Researcher: The target is a bacterial terminase ATPase subunit N-terminal domain-containing protein: MPTAVCKPNGDELSSHRVEVGDLVGAAEIAERLGIAQPQTVHSWRRRYEDFPRPVATLKQAMIWSWSDVERWAKTTGRLKSM

The starting nanobody is: QLQLVESGGGLVQAGGSMRLSCAASGTLSVIMMGWHRQAPGKQRELVARILAGTTYYDDSVKGRFTISRDNTKNTVYLQMNSLKVEDTAVYYCAANAIVDDDDGRTEVYWGQGTQVTVSS

Modeller: Every structure and outcome here is predicted; none comes from measurement.

Researcher: In the binder's CDR3, Asn96 lies against target Leu79 and Lys80, hydrogen-bonding to the latter's backbone. Does Asn96Thr give better predicted affinity?

Modeller: Yes, better predicted affinity, making this the current lead. Threonine keeps those contacts, and binder Thr106 gains a hydrogen bond to the same backbone. The branched side chain may steady the loop.

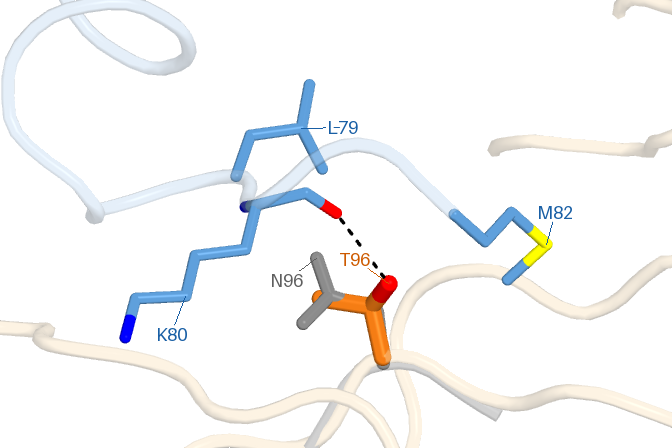
Asn96Thr, with the old side chain gray, the new one orange, and target Leu79, Lys80 and Met82 blue. In every panel, a dashed line is a polar contact in that particular model; some don't hold up in repeat predictions, and the text doesn't count them.

Researcher: CDR3's Gly104 grazes target Ile35, Trp44, Gly77 and Arg78. Does Gly104Asp improve or worsen modelled binding?

Modeller: It greatly worsens it, and no reliable arrangement is predicted. The loop probably needs glycine's smallness or flexibility here.

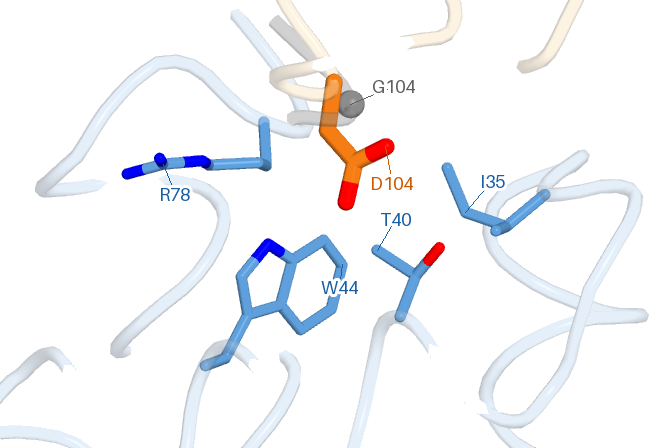
Gly104Asp laid onto the earlier pose, beside target Ile35, Thr40, Trp44 and Arg78.

Researcher: CDR1's Ile31 contacts target Leu33 and Leu79. CDR3's Asp103 hydrogen-bonds to target Trp44, Tyr48 and Arg78, and forms salt bridges with Arg47 and Arg78. Would Ile31Tyr/Asp103Trp make a poorer predicted binder?

Modeller: Yes, a far poorer one in the model. The nanobody sits differently, with Tyr31 hydrogen-bonding to target Arg17 and Trp103 finding no lasting partner. Losing the aspartate's network is a plausible cause, though neither replacement is isolated.

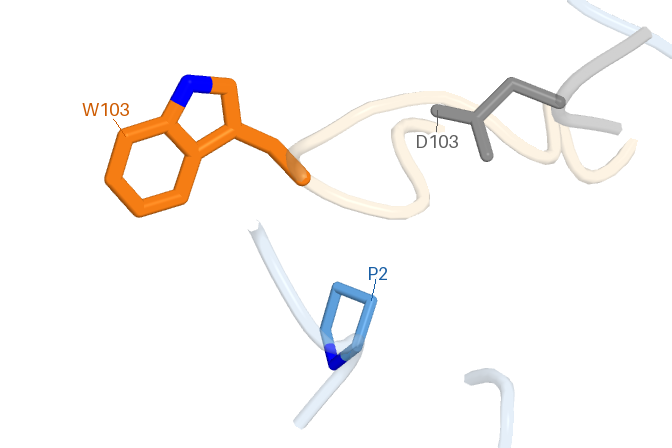
Asp103Trp near target Pro2, with the old binder laid onto the new pose.

Researcher: In CDR3, Thr106 hydrogen-bonds to the target backbone at Gly77 and Lys80 and rests against Arg78, while Glu107 pairs with target Lys80. Does Ile31Phe/Thr106Val/Glu107Asp, which also alters the CDR1 leucine contact, give a stronger predicted partner?

Modeller: No, a much weaker one is expected. The binder relocates: Asp107 pairs with target Arg17, while Phe31 and Val106 only skim the surface. Valine's lack of a hydroxyl may contribute.

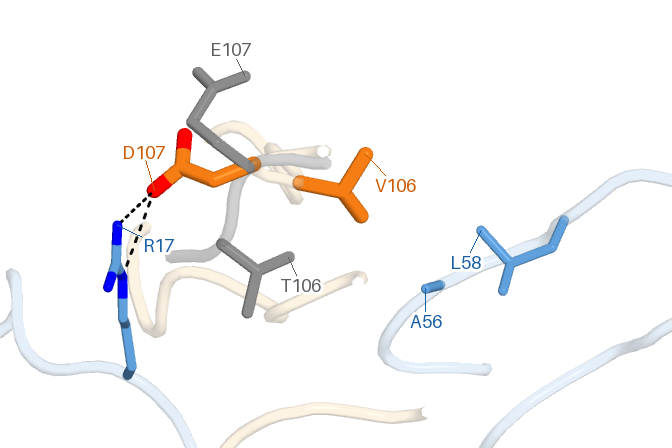
Thr106Val/Glu107Asp near target Arg17, Ala56 and Leu58, with the old binder laid onto the new pose.

Researcher: CDR1's Leu28 has no stable contact, CDR3's Arg105 lies against the like-charged target Arg78, and Glu107 pairs with target Lys80. In brief, what is the predicted consequence of Leu28His/Arg105Tyr/Glu107Asp?

Modeller: Steep decline. Yet Tyr105 contacts target Gly77 and hydrogen-bonds to Arg78, Asp107 keeps the salt bridge, and His28 stays unengaged. These contacts don't explain the loss.

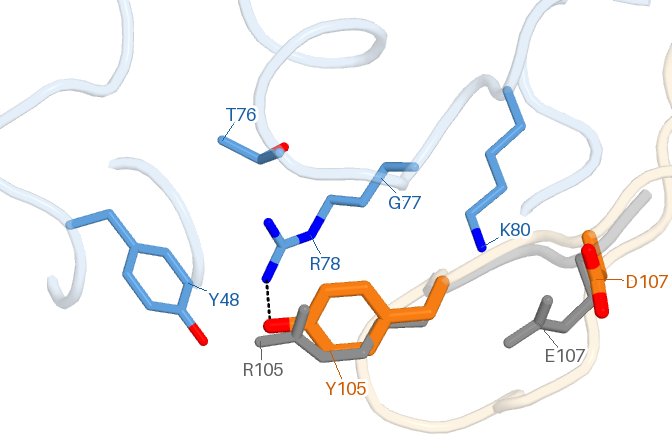
Arg105Tyr/Glu107Asp with target Gly77, Arg78 and Lys80.

Researcher: In CDR1, Ile31 touches target Leu33 and Leu79, and Met32 touches target Leu79 and Met82. Does Ile31Leu/Met32Phe do anything at all?

Modeller: Yes, it weakens predicted binding. Both positions keep their partners, so the trouble may be side-chain shape within this hydrophobic patch.

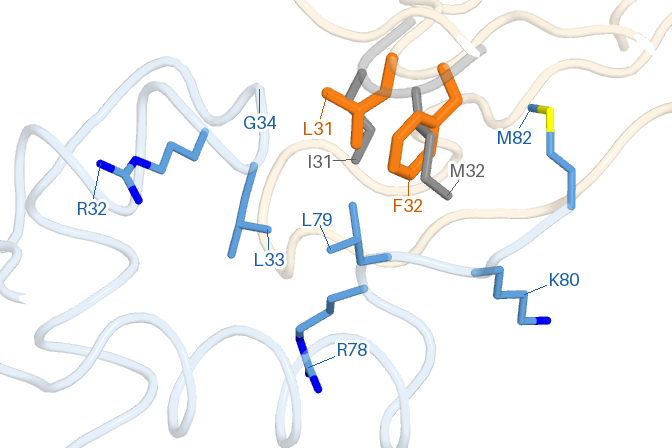
Ile31Leu/Met32Phe with target Leu33, Leu79 and Met82.

Researcher: Ile31Asp/Asp103Glu/Gly104Glu changes the binder's leucine contact, its arginine-pairing aspartate and the adjoining glycine. Is computed affinity better than the current lead's?

Modeller: No, computed affinity is far poorer, with no dependable placement. Charge beside the target's leucines, a longer acid at 103 and bulk at 104 could each interfere.

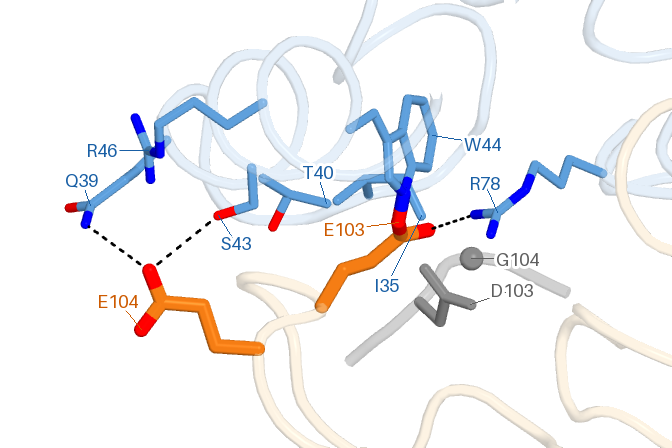
Asp103Glu/Gly104Glu with target Ile35, Trp44 and Arg78.

Researcher: CDR1's Met33 brushes target Met82, CDR3's Ile98 rests on target Gly34, and Asp103 holds its polar network. Does Met33Leu/Ile98Leu/Asp103His help or hurt?

Modeller: It hurts predicted binding badly. Leu33 in the binder still brushes Met82, and Leu98 shifts to target Ile35. His103 retains only a hydrogen bond from its backbone to target Arg78. The missing salt bridges probably matter, though the other replacements may too.

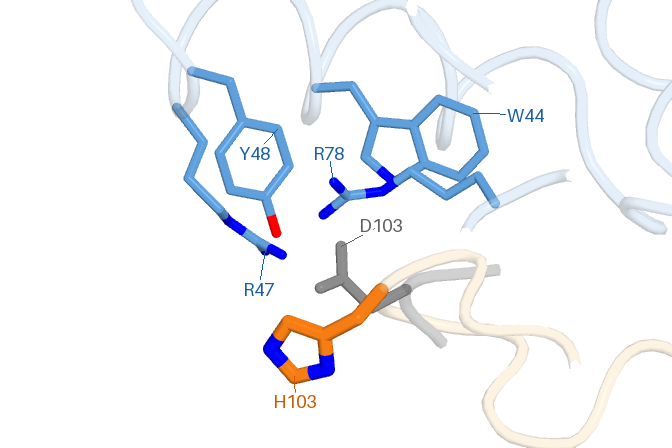
Asp103His with target Trp44, Arg47, Tyr48 and Arg78.

Researcher: CDR3's Asp102 only grazes target Thr40. Suppose Asp102Thr were present. Would the binder be poorer?

Modeller: No, it is predicted to be about as good, so the current lead stays. Threonine makes the same glancing contact, suggesting that this charge contributes little.

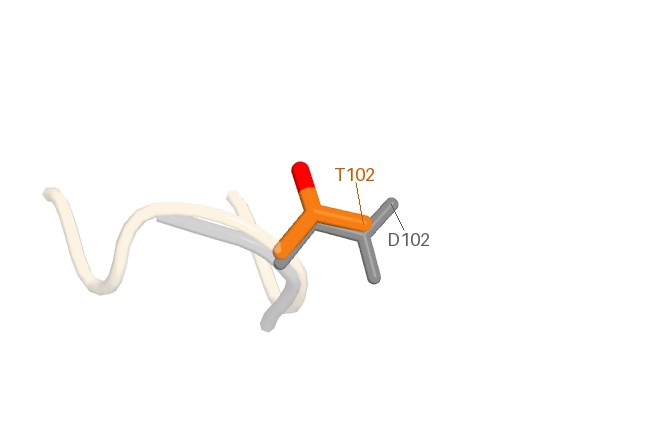
Asp102Thr, with no target residue close enough to draw.

Researcher: Binder Thr106 hydrogen-bonds to the backbone of target Gly77 and Lys80. Does Thr106Gly give a stronger predicted partner?

Modeller: No, a much weaker one is predicted, without a trustworthy pose. Glycine removes the hydroxyl and the packing against target Arg78, and probably loosens the loop.

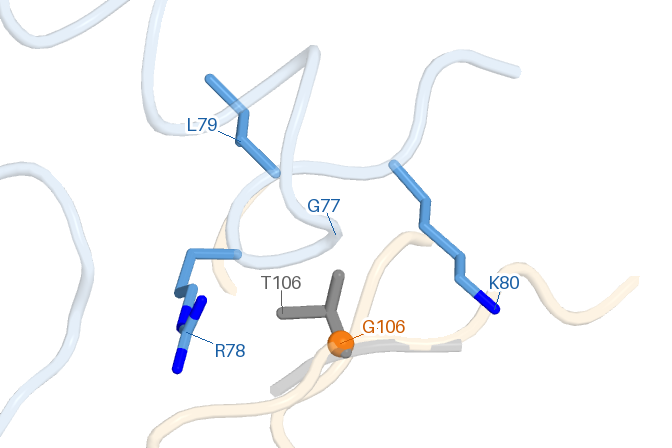
Thr106Gly laid onto the earlier pose, beside target Gly77 through Lys80.

Researcher: Binder Thr96 bonds to target Lys80's backbone, and Glu107 pairs with its charge. How would you sum up Thr96Ala/Glu107Asp?

Modeller: A large decline in expected binding, with no clear docking position. Shortening both side chains may weaken the hold around that lysine.

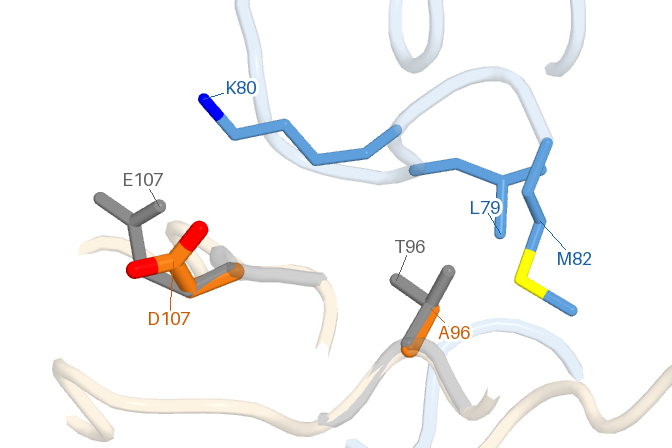
Thr96Ala/Glu107Asp with target Leu79, Lys80 and Met82.

Researcher: CDR2's Arg49 sits near the like-charged target Lys74, while Glu107 pairs with target Lys80. Does Arg49Met/Glu107Tyr affect binding at all?

Modeller: Yes, it sharply weakens modelled binding and leaves the pose uncertain. Any relief of repulsion seems outweighed, perhaps by losing the salt bridge or some structural role of the arginine.

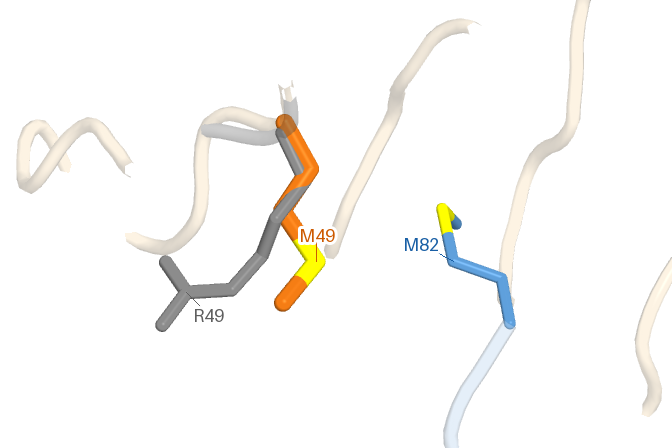
Arg49Met laid onto the earlier pose, beside target Met82.

Researcher: Binder Ile31 and Met32 together cover target Leu33, Leu79 and Met82. Does Ile31Val/Met32Glu give better predicted affinity?

Modeller: Yes, better predicted affinity, and this candidate becomes the current lead. Val31 keeps both leucines, while Glu32 keeps only Met82. Binder Ser29 gains a hydrogen bond to target Gly34's backbone, and binder Trp110 now meets Met82. CDR1 may settle more comfortably, but neither replacement can be credited alone.

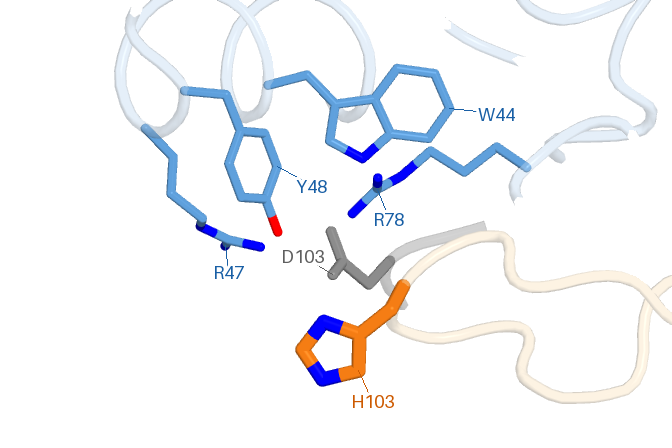
Asp103His with target Trp44, Arg47, Tyr48 and Arg78.

Modeller: That Asp103His replacement belongs to a candidate that precedes Ile31Val/Met32Glu and is compared with the Asn96Thr design.

Researcher: In that candidate, Asp103His/Val108Leu alters the arginine-pairing aspartate and a CDR3 valine resting against target Lys80 and Met82. Does it improve or worsen binding?

Modeller: It greatly worsens predicted binding, leaving no convincing pose. Histidine cannot supply the negative charge, and leucine may crowd its site. It is Ile31Val/Met32Glu that carries forward, alongside Asn96Thr.

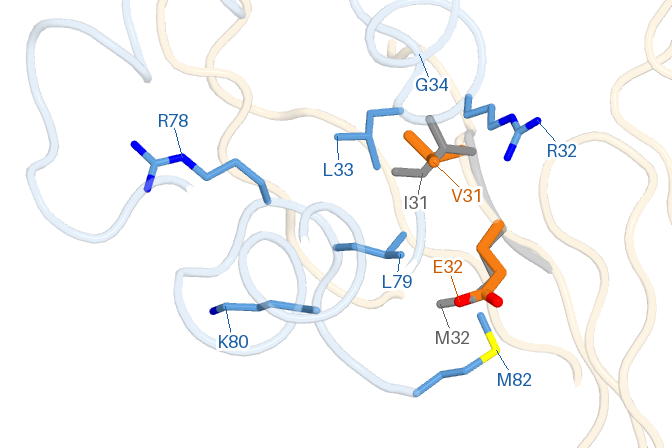
Ile31Val/Met32Glu with target Leu33, Gly34, Leu79 and Met82.

Researcher: Binder Leu28 is unengaged, while Thr96 contacts target Leu79 and Lys80. Would Leu28Ile/Thr96Arg make a poorer binder?

Modeller: Yes, a far poorer one is predicted. Ile28 stays unengaged, while Arg96 reaches target Met82 and bonds to Arg78's backbone instead of Lys80's. Binder Ser29 loses its hydrogen bond and Leu51 its contact with target Leu79, suggesting that the long arginine displaces neighbouring loops.

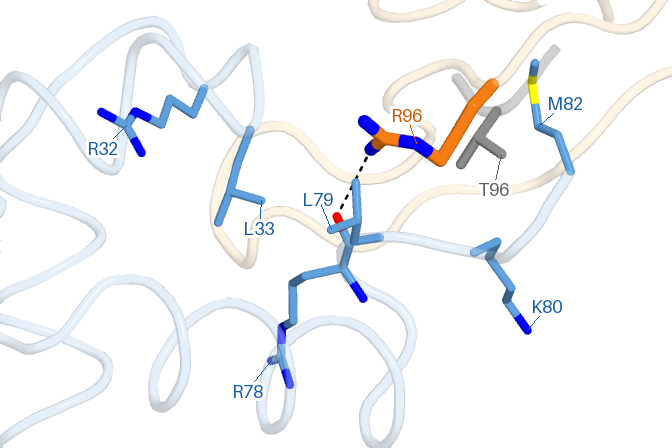
Thr96Arg with target Arg78, Leu79, Lys80 and Met82.

Researcher: In CDR2, Arg49 is near target Lys74 and Ala52 touches target Arg32. Does Arg49Glu/Ala52Asp give a stronger predicted partner?

Modeller: No, a much weaker one is expected, with no settled placement. Acids might seem suited to those basic residues, but nearby target Glu31 and Glu70 could repel them.

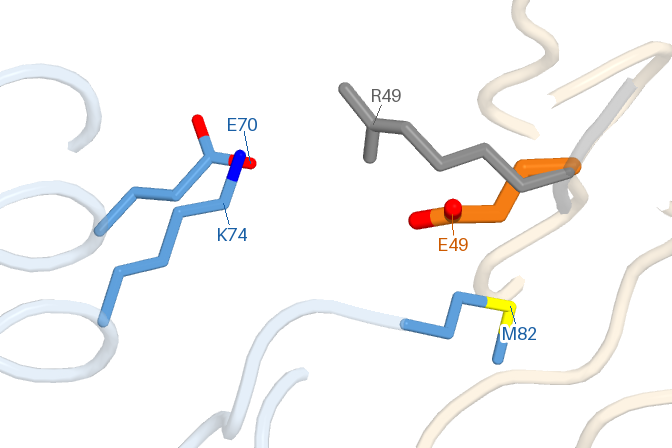
Arg49Glu laid onto the earlier pose, beside target Glu70, Lys74 and Met82.

Researcher: Also in CDR2, Leu51 touches target Leu79, Ala52 touches target Arg32, and Tyr56 skims target Glu70. What is predicted for Leu51His/Ala52Trp/Tyr56Ser?

Modeller: Improvement. This becomes the current lead. His51 keeps target Leu79, adds Trp66 and hydrogen-bonds to Arg32's backbone. Trp52 covers target Glu31 and Arg32, while Ser56 has no stable partner. Together, the gains appear to outweigh binder Arg105 losing its bond to target Thr76 and its packing against Arg78.

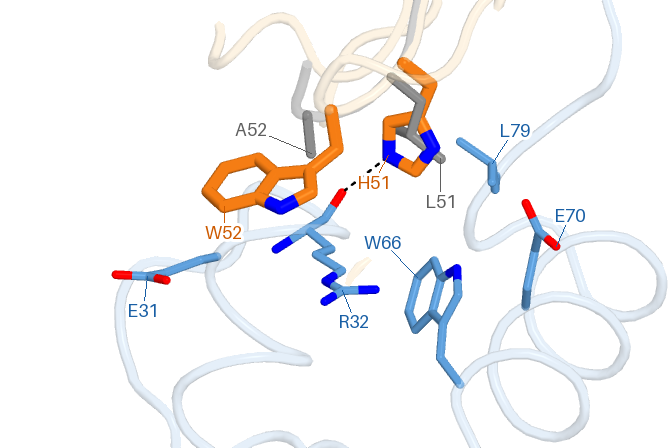
Leu51His/Ala52Trp with target Glu31, Arg32, Trp66 and Leu79.

Researcher: Binder Gly104, Thr106 and Glu107 run along the target from Gly77 to Lys80. Does Gly104Pro/Thr106Glu/Glu107Arg do anything to binding?

Modeller: Yes, it severely weakens predicted binding, and no credible complex emerges. Proline may distort the loop, glutamate lacks threonine's hydroxyl, and arginine could repel target Lys80.

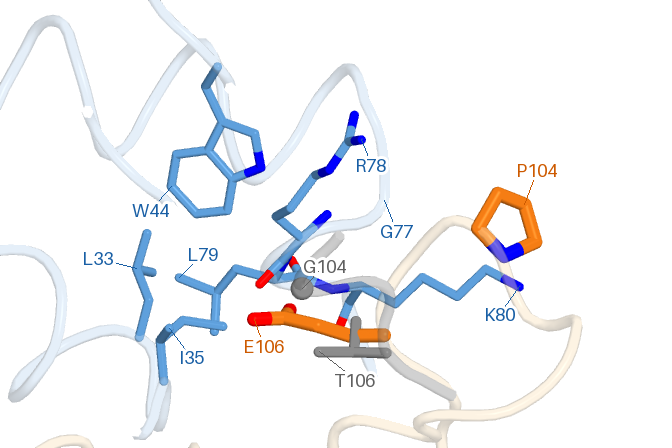
Gly104Pro/Thr106Glu laid onto the earlier pose, beside target Trp44, Gly77, Arg78 and Lys80.

Researcher: Binder Arg49 now just grazes target Met82. Does Arg49Leu give better computed affinity?

Modeller: No, poorer computed affinity. Leucine settles against Met82, but binder His51 loses target Leu79, apparently an unfavorable exchange.

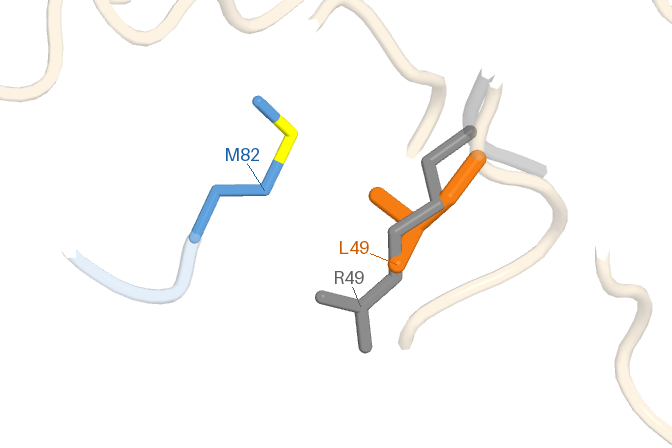
Arg49Leu beside target Met82.

Researcher: Which design comes out best overall?

Modeller: The one carrying Ile31Val/Met32Glu/Leu51His/Ala52Trp/Tyr56Ser/Asn96Thr. It is predicted to bind far better than the start, with a confidently modelled interface. Its sequence is: QLQLVESGGGLVQAGGSMRLSCAASGTLSVVEMGWHRQAPGKQRELVARIHWGTTSYDDSVKGRFTISRDNTKNTVYLQMNSLKVEDTAVYYCAATAIVDDDDGRTEVYWGQGTQVTVSS

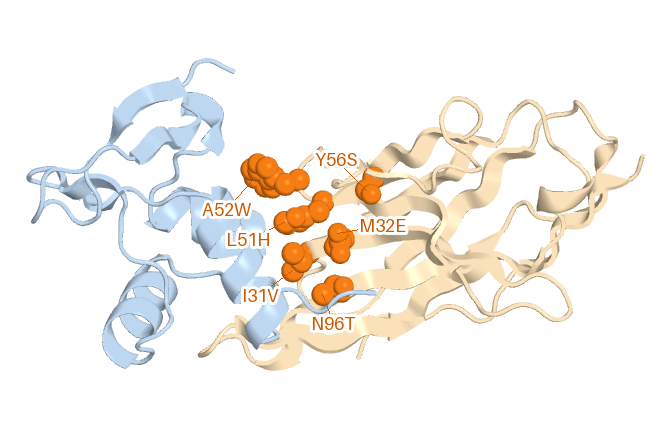
The final complex, with the target pale blue, the binder pale orange and side chains that differ from the start as orange spheres.

Researcher: What does this target want from a binder?

Modeller: The predictions favor a CDR3 that follows the target from Gly77 to Met82, with threonines at 96 and 106 for hydrogen bonds to its backbone, Glu107 for a salt bridge and Val108 for packing. They also favor Asp103 facing the target's Trp44, Arg47, Tyr48 and Arg78, with glycine at 104. The evidence for binder positions 104 and 106 includes single replacements, whereas 103, 107 and 108 change only in combinations.

Around target Leu33, Leu79 and Met82, they favor a compact hydrophobic Val31 together with Glu32. In CDR2, they favor the ring side chains of His51 and Trp52 around target Arg32, accompanied by Ser56, with Arg49 retained. Binder position 102 tolerates threonine.

They argue against adding a side chain at 104, stripping the one at 106, or combinations that put bulk at 96 or acids at 49 and 52. A new contact alone is no promise of better predicted binding, especially when it costs a neighbour's.